Reading an antibody interface with acyl carrier protein

The target is a bacterial acyl carrier protein, a small, acidic protein of the kind that carries growing acyl chains during biosynthesis. Its site spans short helices and their connecting loops, with both hydrophobic and charged side chains.

Target sequence: MTLQDVLKEAFNMKDSEYTDAQSLMQLEDWDSMNHMVFITQLEEVFGVELSGDEIISLETIGDVKKLLDRKGKTEKI

Starting antibody Fv: VH: EVQLVESGGSVVQPGRALRLSCAASGITSINSAMYWVRQAPGKGLEWLGVIILIVDRTYYADSVKGRFTISRDNSKNTLYLQMNSLRIEDTAVYYCAKLWLTSSGDRELKEVWGQGTTVTVSS VL: QSVLTQPRSVSGSPGQSVTISCTGTSSDVGVFDYVSWYQQHPGKAPKFMIYDFSKRASGVPDRFSGSKSGNTASLIISGLQAEDEADYYCSSQGSDLTTVFGGGTQLTVL

Modelled complex:
């Protein structure tokens, strides 16, 4: 699964919303439950564990990409 | 503006329990973390644990795991530290802190601290 | 026990620059990350100064800066002023998704 696939599965995100500036919490179907699902799926798909600092740093899709790059997980972005 | 005020610190005997409170004023993103730090007299800072609000996760330092529990009451905008089986070495000033990312555009990480509450464990 | 090593004390004269180091000493390679710096005056709560090695917190003067080289983070204070006399702590992401503080550095302004 790619990052785009994880976002689409968790948030029902449209292809047009897959931009670096897109706020996760401003996605139309966003709620706290699908945010939890997103974080868990992100960890599972990319083989990472996220700390509090890391989780709160994720406001936009661009932030998610930067975090994955920082953790050396660029193959599935 | 976000402000934090700790309370509940007192003098207690070893083996007792104590609950600290951290009252927050001001509203931040639900994508925030709140944590506890203590400082024993004349010593450095010791991180104790965190709650990450948006995913309802807690993490604890090994030194307090199993004895301390972090919780919060969203209706009162209050963070709690439940301390059980207190020891003399738990004597410290206890601080709470809150960490969040500001809105887009001028995004920066903000962290505020309370002024601390003193716990003394003495027989 | 701290896995972050800081010098016990440093000193400098007004107008000079000082550097406070923070070195990861954990056996776990790669846990040294997300380093922050805090200033603490006597009897006061710590103040958030620098995060993610080099980003200044809101309201922190630009004479405070941070850097990283390998497993060492540095806080640099230029144009040293009397009010900079304080204790300085670094923090880093630890293992098991925790955070750890360094032992602290006492800065004296002579």
């Amino acid at each position: 699964m790619t990052l785009q696939d994880v976002l689409k599965e968790a948030f029902n995100m449209k292809d047009s919303e897959y931009t670096d500036a897109q706020s996760l919490m401003q996605l139309e179907d966003w709620d706290s439950m699908n945010h939890m699902v997103f974080i868990t799926q992100l960890e599972e798909v990319f083989g990472v564990e996220l700390s509090g600092d890391e989780i709160i740093s994720l406001e936009t899709i661009g932030d998610v990409k930067k975090l994955l790059d920082r953790k050396g997980k660029t193959e599935k972005i | 503006e976000v402000q934090l005020v700790e309370s509940g610190g007192s003098v207690v005997q070893p083996g007792r329990a104590l609950r600290l409170s951290c009252a927050a004023s001001g509203i931040t993103s639900i994508n925030s973390a709140m944590y506890w730090v203590r400082q024993a007299p004349g010593k450095g800072l010791e991180w104790l644990g965190v709650i990450i609000l948006i995913v309802d996760r807690t993490y604890y330092a090994d030194s307090v795991k199993g004895r301390f529990t972090i919780s919060r009451d969203n209706s009162k905008n209050t963070l709690y530290l439940q301390m059980n089986s207190l020891r003399i070495e738990d004597t410290a000033v206890y601080y709470c802190a809150k960490l969040w990312l500001t809105s887009s555009g001028d995004r920066e990480l903000k962290e505020v601290w309370g002024q601390g509450t003193t716990v003394t464990v003495s027989s | 026990q701290s896995v972050l090593t800081q010098p016990r004390s440093v000193s400098g004269s007004p107008g000079q620059s000082v550097t406070i180091s923070c070195t990861g000493t954990s056996s776990d390679v790669g846990v040294f990350d997300y380093v922050s710096w805090y200033q603490q005056h006597p009897g006061k709560a710590p103040k958030f100064m620098i995060y993610d090695f080099s980003k200044r917190a809101s309201g922190v003067p630009d004479r405070f800066s941070g850097s990283k080289s390998g497993n060492t983070a540095s806080l640099i204070i230029s144009g040293l002023q009397a009010e900079d006399e304080a204790d300085y702590y670094c923090s880093s992401q630890g293992s098991d998704l925790t955070t750890v503080f360094g032992g602290g550095t006492q800065l004296t302004v002579l």

All structures and outcomes here are computed, and no affinity has been measured. Numbering runs sequentially along each chain. Antibody residues carry VH or VL, and all others belong to the target. Each variant is made from, and compared with, the best design so far, called the incumbent.

The starting model covers Met25, Trp30, His35, Met36 and the stretch from Glu49 to Ser57, with salt bridges to Glu43, Asp63 and Arg70.

1. What does VH N31Y with VL Y34I/F53W do? Predicted affinity falls sharply. In the incumbent, VH Asn31 of CDR-H1 rests on Met25 and hydrogen-bonds to the Ile56 backbone, VL Tyr34 bonds to Glu54, and VL Phe53 grazes Arg70. Added bulk or lost hydrogen bonds could be responsible, but the variant yields no reliable model to inspect.

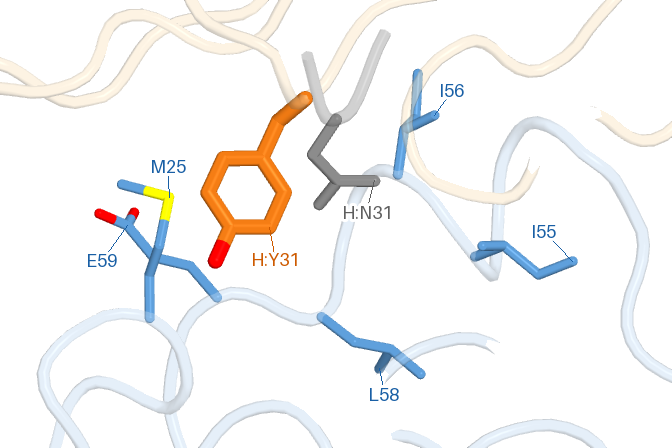
VH N31Y near Met25, Ile56 and Glu59, with the old side chain gray, the new one orange and target residues blue. In every panel, a dashed line is a polar contact in that particular model; the text goes by what most predictions agree on, which may be fewer bonds.

2. How does VH S32N/D56Y with VL L97S compare? Predicted binding is about the same, so the incumbent stays. In CDR-L3, VL Ser97 gives up leucine's packing on Glu49 and Leu50 but bonds to the Leu50 backbone, while VH Tyr59 loses its bond there. These changes may cancel. Both VH positions have little target contact before or after.

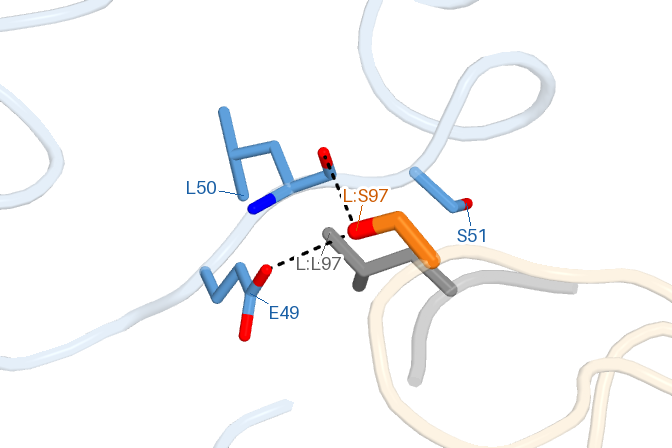
VL L97S beside Glu49, Leu50 and Ser51.

3. What follows from VH V55I/R57T with VL Q93E? Predicted binding is weaker. In CDR-H2, VH Ile55 contacts His35 and Met36, where valine reached Met36, Ile39 and target Ile55. VH Thr57 loses arginine's salt bridge to Glu43. VL Glu93 gains backbone hydrogen bonds but puts a negative charge beside Asp53, a plausible cost that this combination cannot isolate.

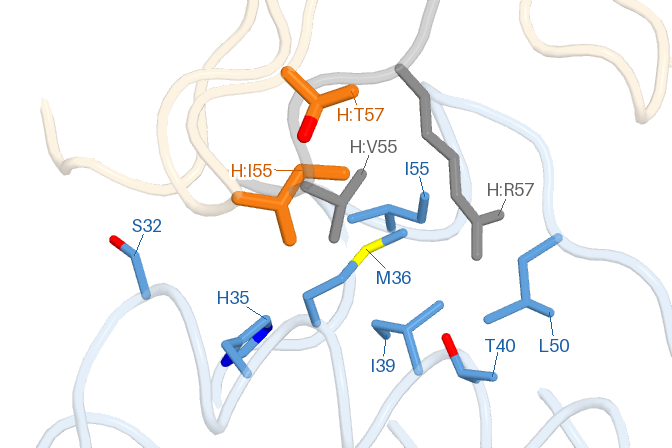
VH V55I/R57T with His35, Met36, Ile39 and target Ile55.

4. What about VH A33L alone, in CDR-H1? It is far inferior by the score. Leucine packs against Gly52 and Ile56, where alanine only brushed Ile56. However, the hydrogen bonds from VH Tyr59 to Leu50 and VL Tyr34 to Glu54 disappear, along with the VL Asp33 salt bridge to Arg70. In this setting, local packing seems to come at the expense of polar contacts elsewhere.

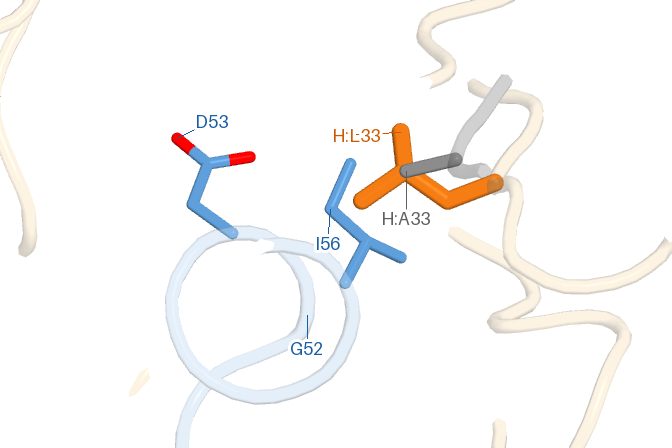
VH A33L beside Gly52, Asp53 and Ile56.

5. How does VH N31R/A33L/L99K fare? Predicted affinity rises, and this variant becomes the incumbent. VH Arg31 keeps asparagine's packing on Met25 and Ile56 and adds a salt bridge to Glu59. In CDR-H3, VH Lys99 still touches Ile56, as leucine did, and pairs with Asp53. VH Leu33 again covers Gly52 and Ile56. Since that replacement did poorly alone, the two positive charges probably matter, although their shares are unknown.

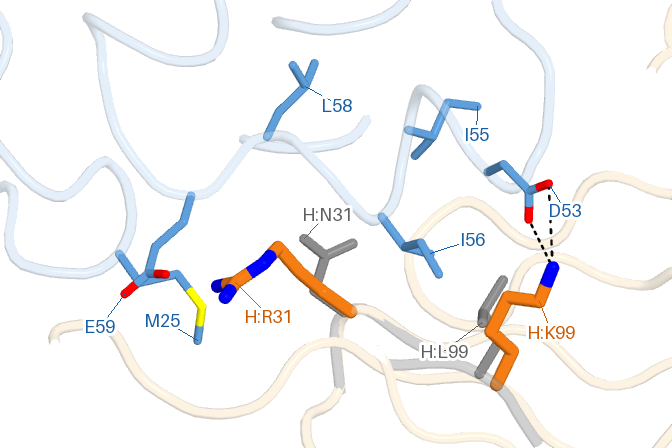
VH N31R/L99K with Met25, Asp53, Ile56 and Glu59.

6. What happens with VH V55I and VL D52N? Predicted binding is stronger, and both replacements carry forward. VH Ile55 again settles on His35 and Met36, while VH Ile54 gains Met25. VL Asn52, in CDR-L2, loses aspartate's salt bridge to Arg70, and VH Arg57 trades Glu43 for packing on Met36. Better hydrophobic fit, or less negative charge facing an acidic target, may outweigh the two lost bridges.

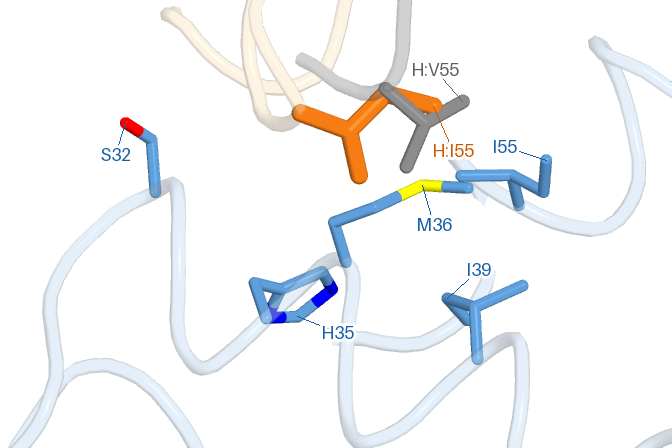
VH V55I near His35, Met36 and Ile39.

7. Where does VH R31K with VL S95A lead? Predicted affinity drops steeply. VH Lys31 preserves the Glu59 salt bridge and Met25 contact, but loses arginine's packing and backbone hydrogen bond at Ile56. VL Ala95, in CDR-L3, lacks the hydroxyl that bonded to Glu49. Either loss could matter, so keeping the charges does not guarantee an equivalent interface.

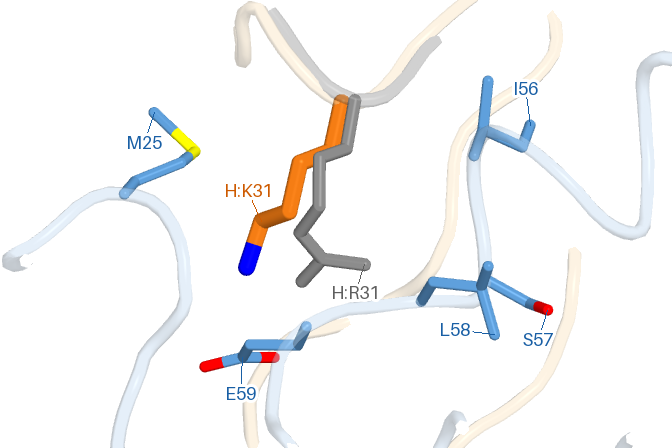
VH R31K with Met25, Ile56 and Glu59.

8. What is the effect of VL T98V in CDR-L3? The variant is inferior by the score. Neither threonine nor the similarly shaped valine makes lasting contact with the target, and VL Tyr34 gains packing on Arg70. The contacts leave this result unexplained.

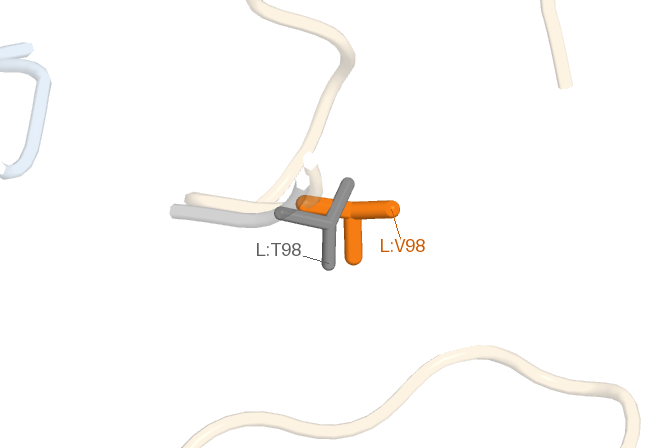
VL T98V, with no target residue near enough to be drawn.

9. How does VH I30T/S32T/I55H compare? Predicted binding is much weaker. VH Thr30 meets target Ser32 instead of Met25, VH His55 gives up isoleucine's packing on His35 and Met36, and VH position 32 remains marginal. The binder shifts, and VH Arg31 loses its bridge to Glu59. Making two hydrophobic contact residues more polar probably loosens this side of the interface.

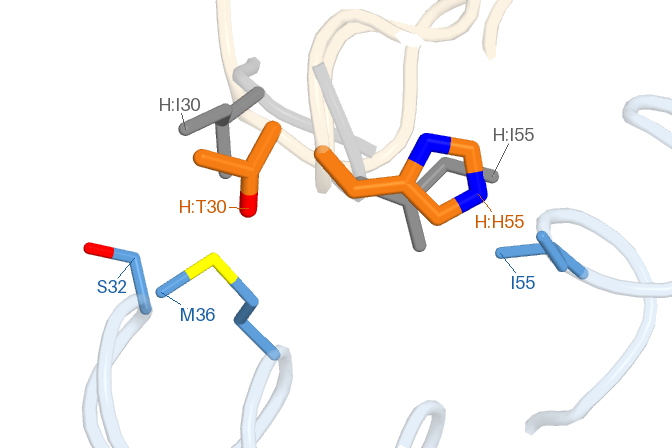
VH I30T/I55H near target Ser32, Met36 and Ile55, with the old binder laid onto the new pose.

10. What comes of VH I54V/I55L/Y59H, all in CDR-H2? Predicted affinity falls substantially. The shorter VH Val54 keeps Trp30 and His35 and gains a backbone bond to target Ser32, but no longer reaches Met25. VH Leu55 retains His35 and Met36 and adds target Ile55, while VH His59 loses tyrosine's faint touch on Met36. Losing Met25 may contribute, but such modest contact changes hardly explain so large a fall.

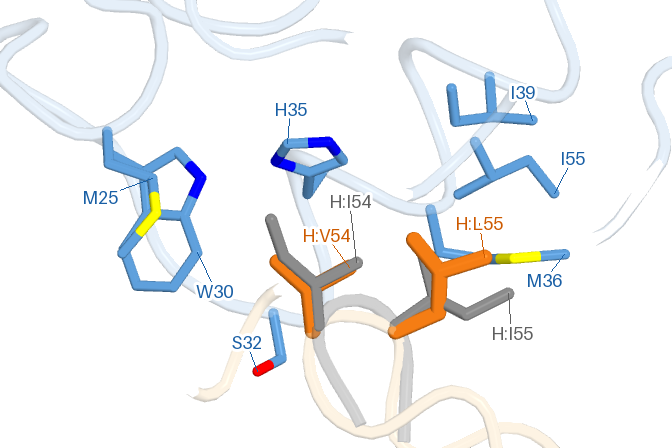
VH I54V/I55L with Met25, Trp30, His35 and Met36.

11. What does VH R31E/I54P do? It is far inferior by the score. VH Glu31 abandons Met25, Ile56 and Glu59 for a hydrogen bond to His35, and VH Pro54 loses isoleucine's packing on Met25, Trp30 and His35. The binder shifts. Glutamate would be expected to repel Glu59, and proline both shortens the side chain's reach and constrains the loop.

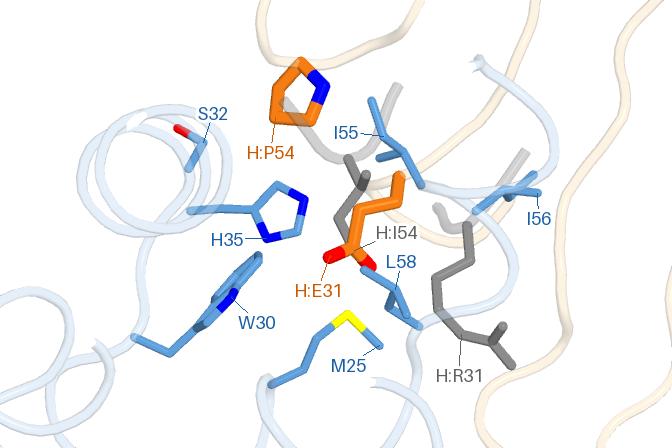
VH R31E/I54P with Met25, Trp30, His35 and Ile56.

12. What about VH L101A in CDR-H3? Predicted affinity rises, making this the incumbent. Leucine lay against Ser57, whereas alanine lies against Ile56. VH Lys99 also gains packing on Ile56, and VH Leu109 reaches Asp53 and Ile56, although VH Arg107 loses a bond to the Ser57 backbone. The smaller side chain apparently lets the loop close around Ile56.

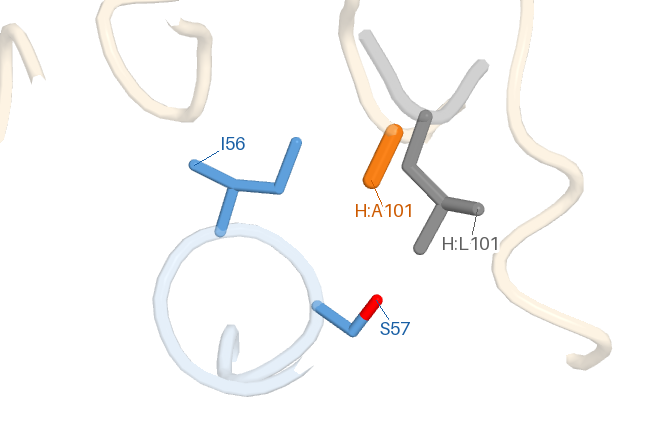
VH L101A beside Ile56 and Ser57.

13. How does VH I30S/A101I fare? Predicted binding is far weaker. VH Ser30 keeps only a trace of isoleucine's contact with Met25. VH Ile101 touches both Ile56 and Ser57, but VH Leu109 loses Asp53 and Ile56. This fits the idea that bulk at VH position 101 holds the loop away, though the loss at Met25 may share the blame.

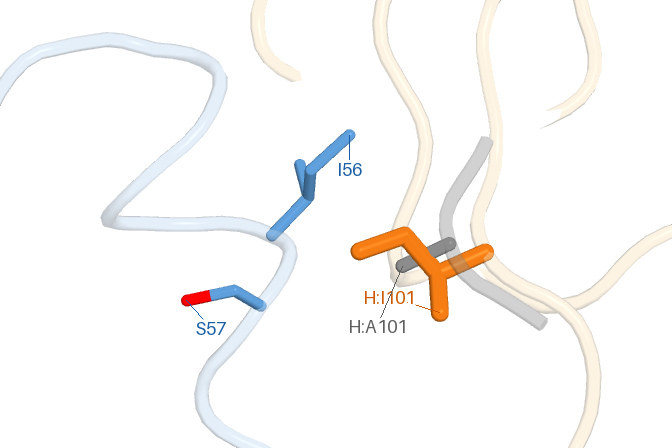
VH A101I beside Ile56 and Ser57.

14. What follows from VH R31L/S32D? Predicted affinity falls markedly. VH Leu31 packs on Met25 and His35 but cannot supply arginine's bridge to Glu59 or its bond to the Ile56 backbone. VH Asp32 loses serine's slight contact with Ile56 and adds negative charge. VH Ala101 also leaves Ile56, and VL Tyr34 loses its Glu54 bond. Hydrophobic contact alone seems a poor substitute for arginine.

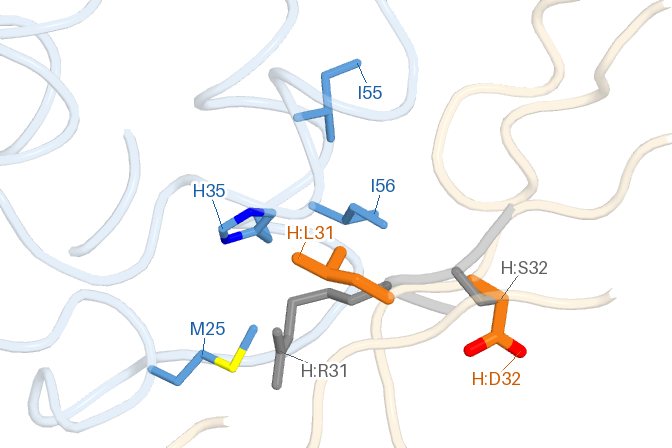
VH R31L/S32D with Met25, His35 and Ile56, the old binder laid onto the new pose.

15. What happens with VH I30L/I54N? The variant is far inferior by the score. VH Leu30 keeps Met25 and adds Trp30. VH Asn54 retains His35 and bonds to the target Ile55 backbone, but leaves Met25 and Trp30. A polar amide probably suits this hydrophobic patch less well than isoleucine does.

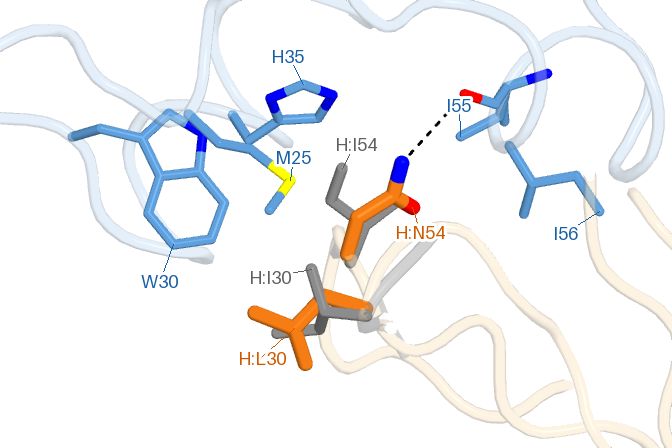
VH I30L/I54N with Met25, Trp30, His35 and target Ile55.

The best design overall is variant 12, which carries VH N31R/A33L/V55I/L99K/L101A and VL D52N. Its interface is modelled with confidence, and its predicted binding is far stronger than that of the starting design.

Final sequence: VH: EVQLVESGGSVVQPGRALRLSCAASGITSIRSLMYWVRQAPGKGLEWLGVIILIIDRTYYADSVKGRFTISRDNSKNTLYLQMNSLRIEDTAVYYCAKKWATSSGDRELKEVWGQGTTVTVSS VL: QSVLTQPRSVSGSPGQSVTISCTGTSSDVGVFDYVSWYQQHPGKAPKFMIYNFSKRASGVPDRFSGSKSGNTASLIISGLQAEDEADYYCSSQGSDLTTVFGGGTQLTVL

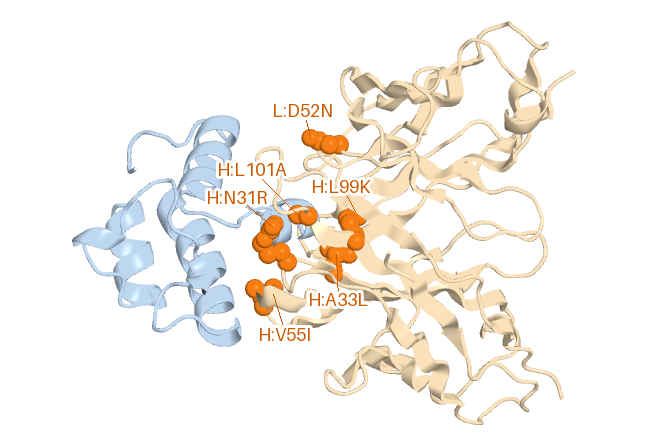
The final complex, with the target pale blue, the binder pale orange and side chains that differ from the start shown as orange spheres.

The predictions favor a binder that covers the target's hydrophobic residues and pairs positive charges with the neighboring acids. Isoleucines at VH positions 30, 54 and 55 cover Met25, Trp30, His35 and Met36. VH Arg31 combines packing, a bond to the Ile56 backbone and a bridge to Glu59, while VH Lys99 pairs with Asp53 and VH Arg107 with Glu59 and Asp63. Around Ile56, the models favor a small residue at VH position 101, leaving room for VH Leu109, and accept VH Leu33 alongside the added positive charges. VL Tyr34 and VL Gln93 supply hydrogen bonds along Ser51 to Glu54, with VL Leu97 packing nearby.

The predictions disfavor bulk at VH position 101, acids facing Asp53 or Glu59, shorter or polar residues on the hydrophobic patch, and replacement of VH Arg31. Most of these preferences are inferred from combined replacements, so they are less certain than the gain isolated by VH L101A.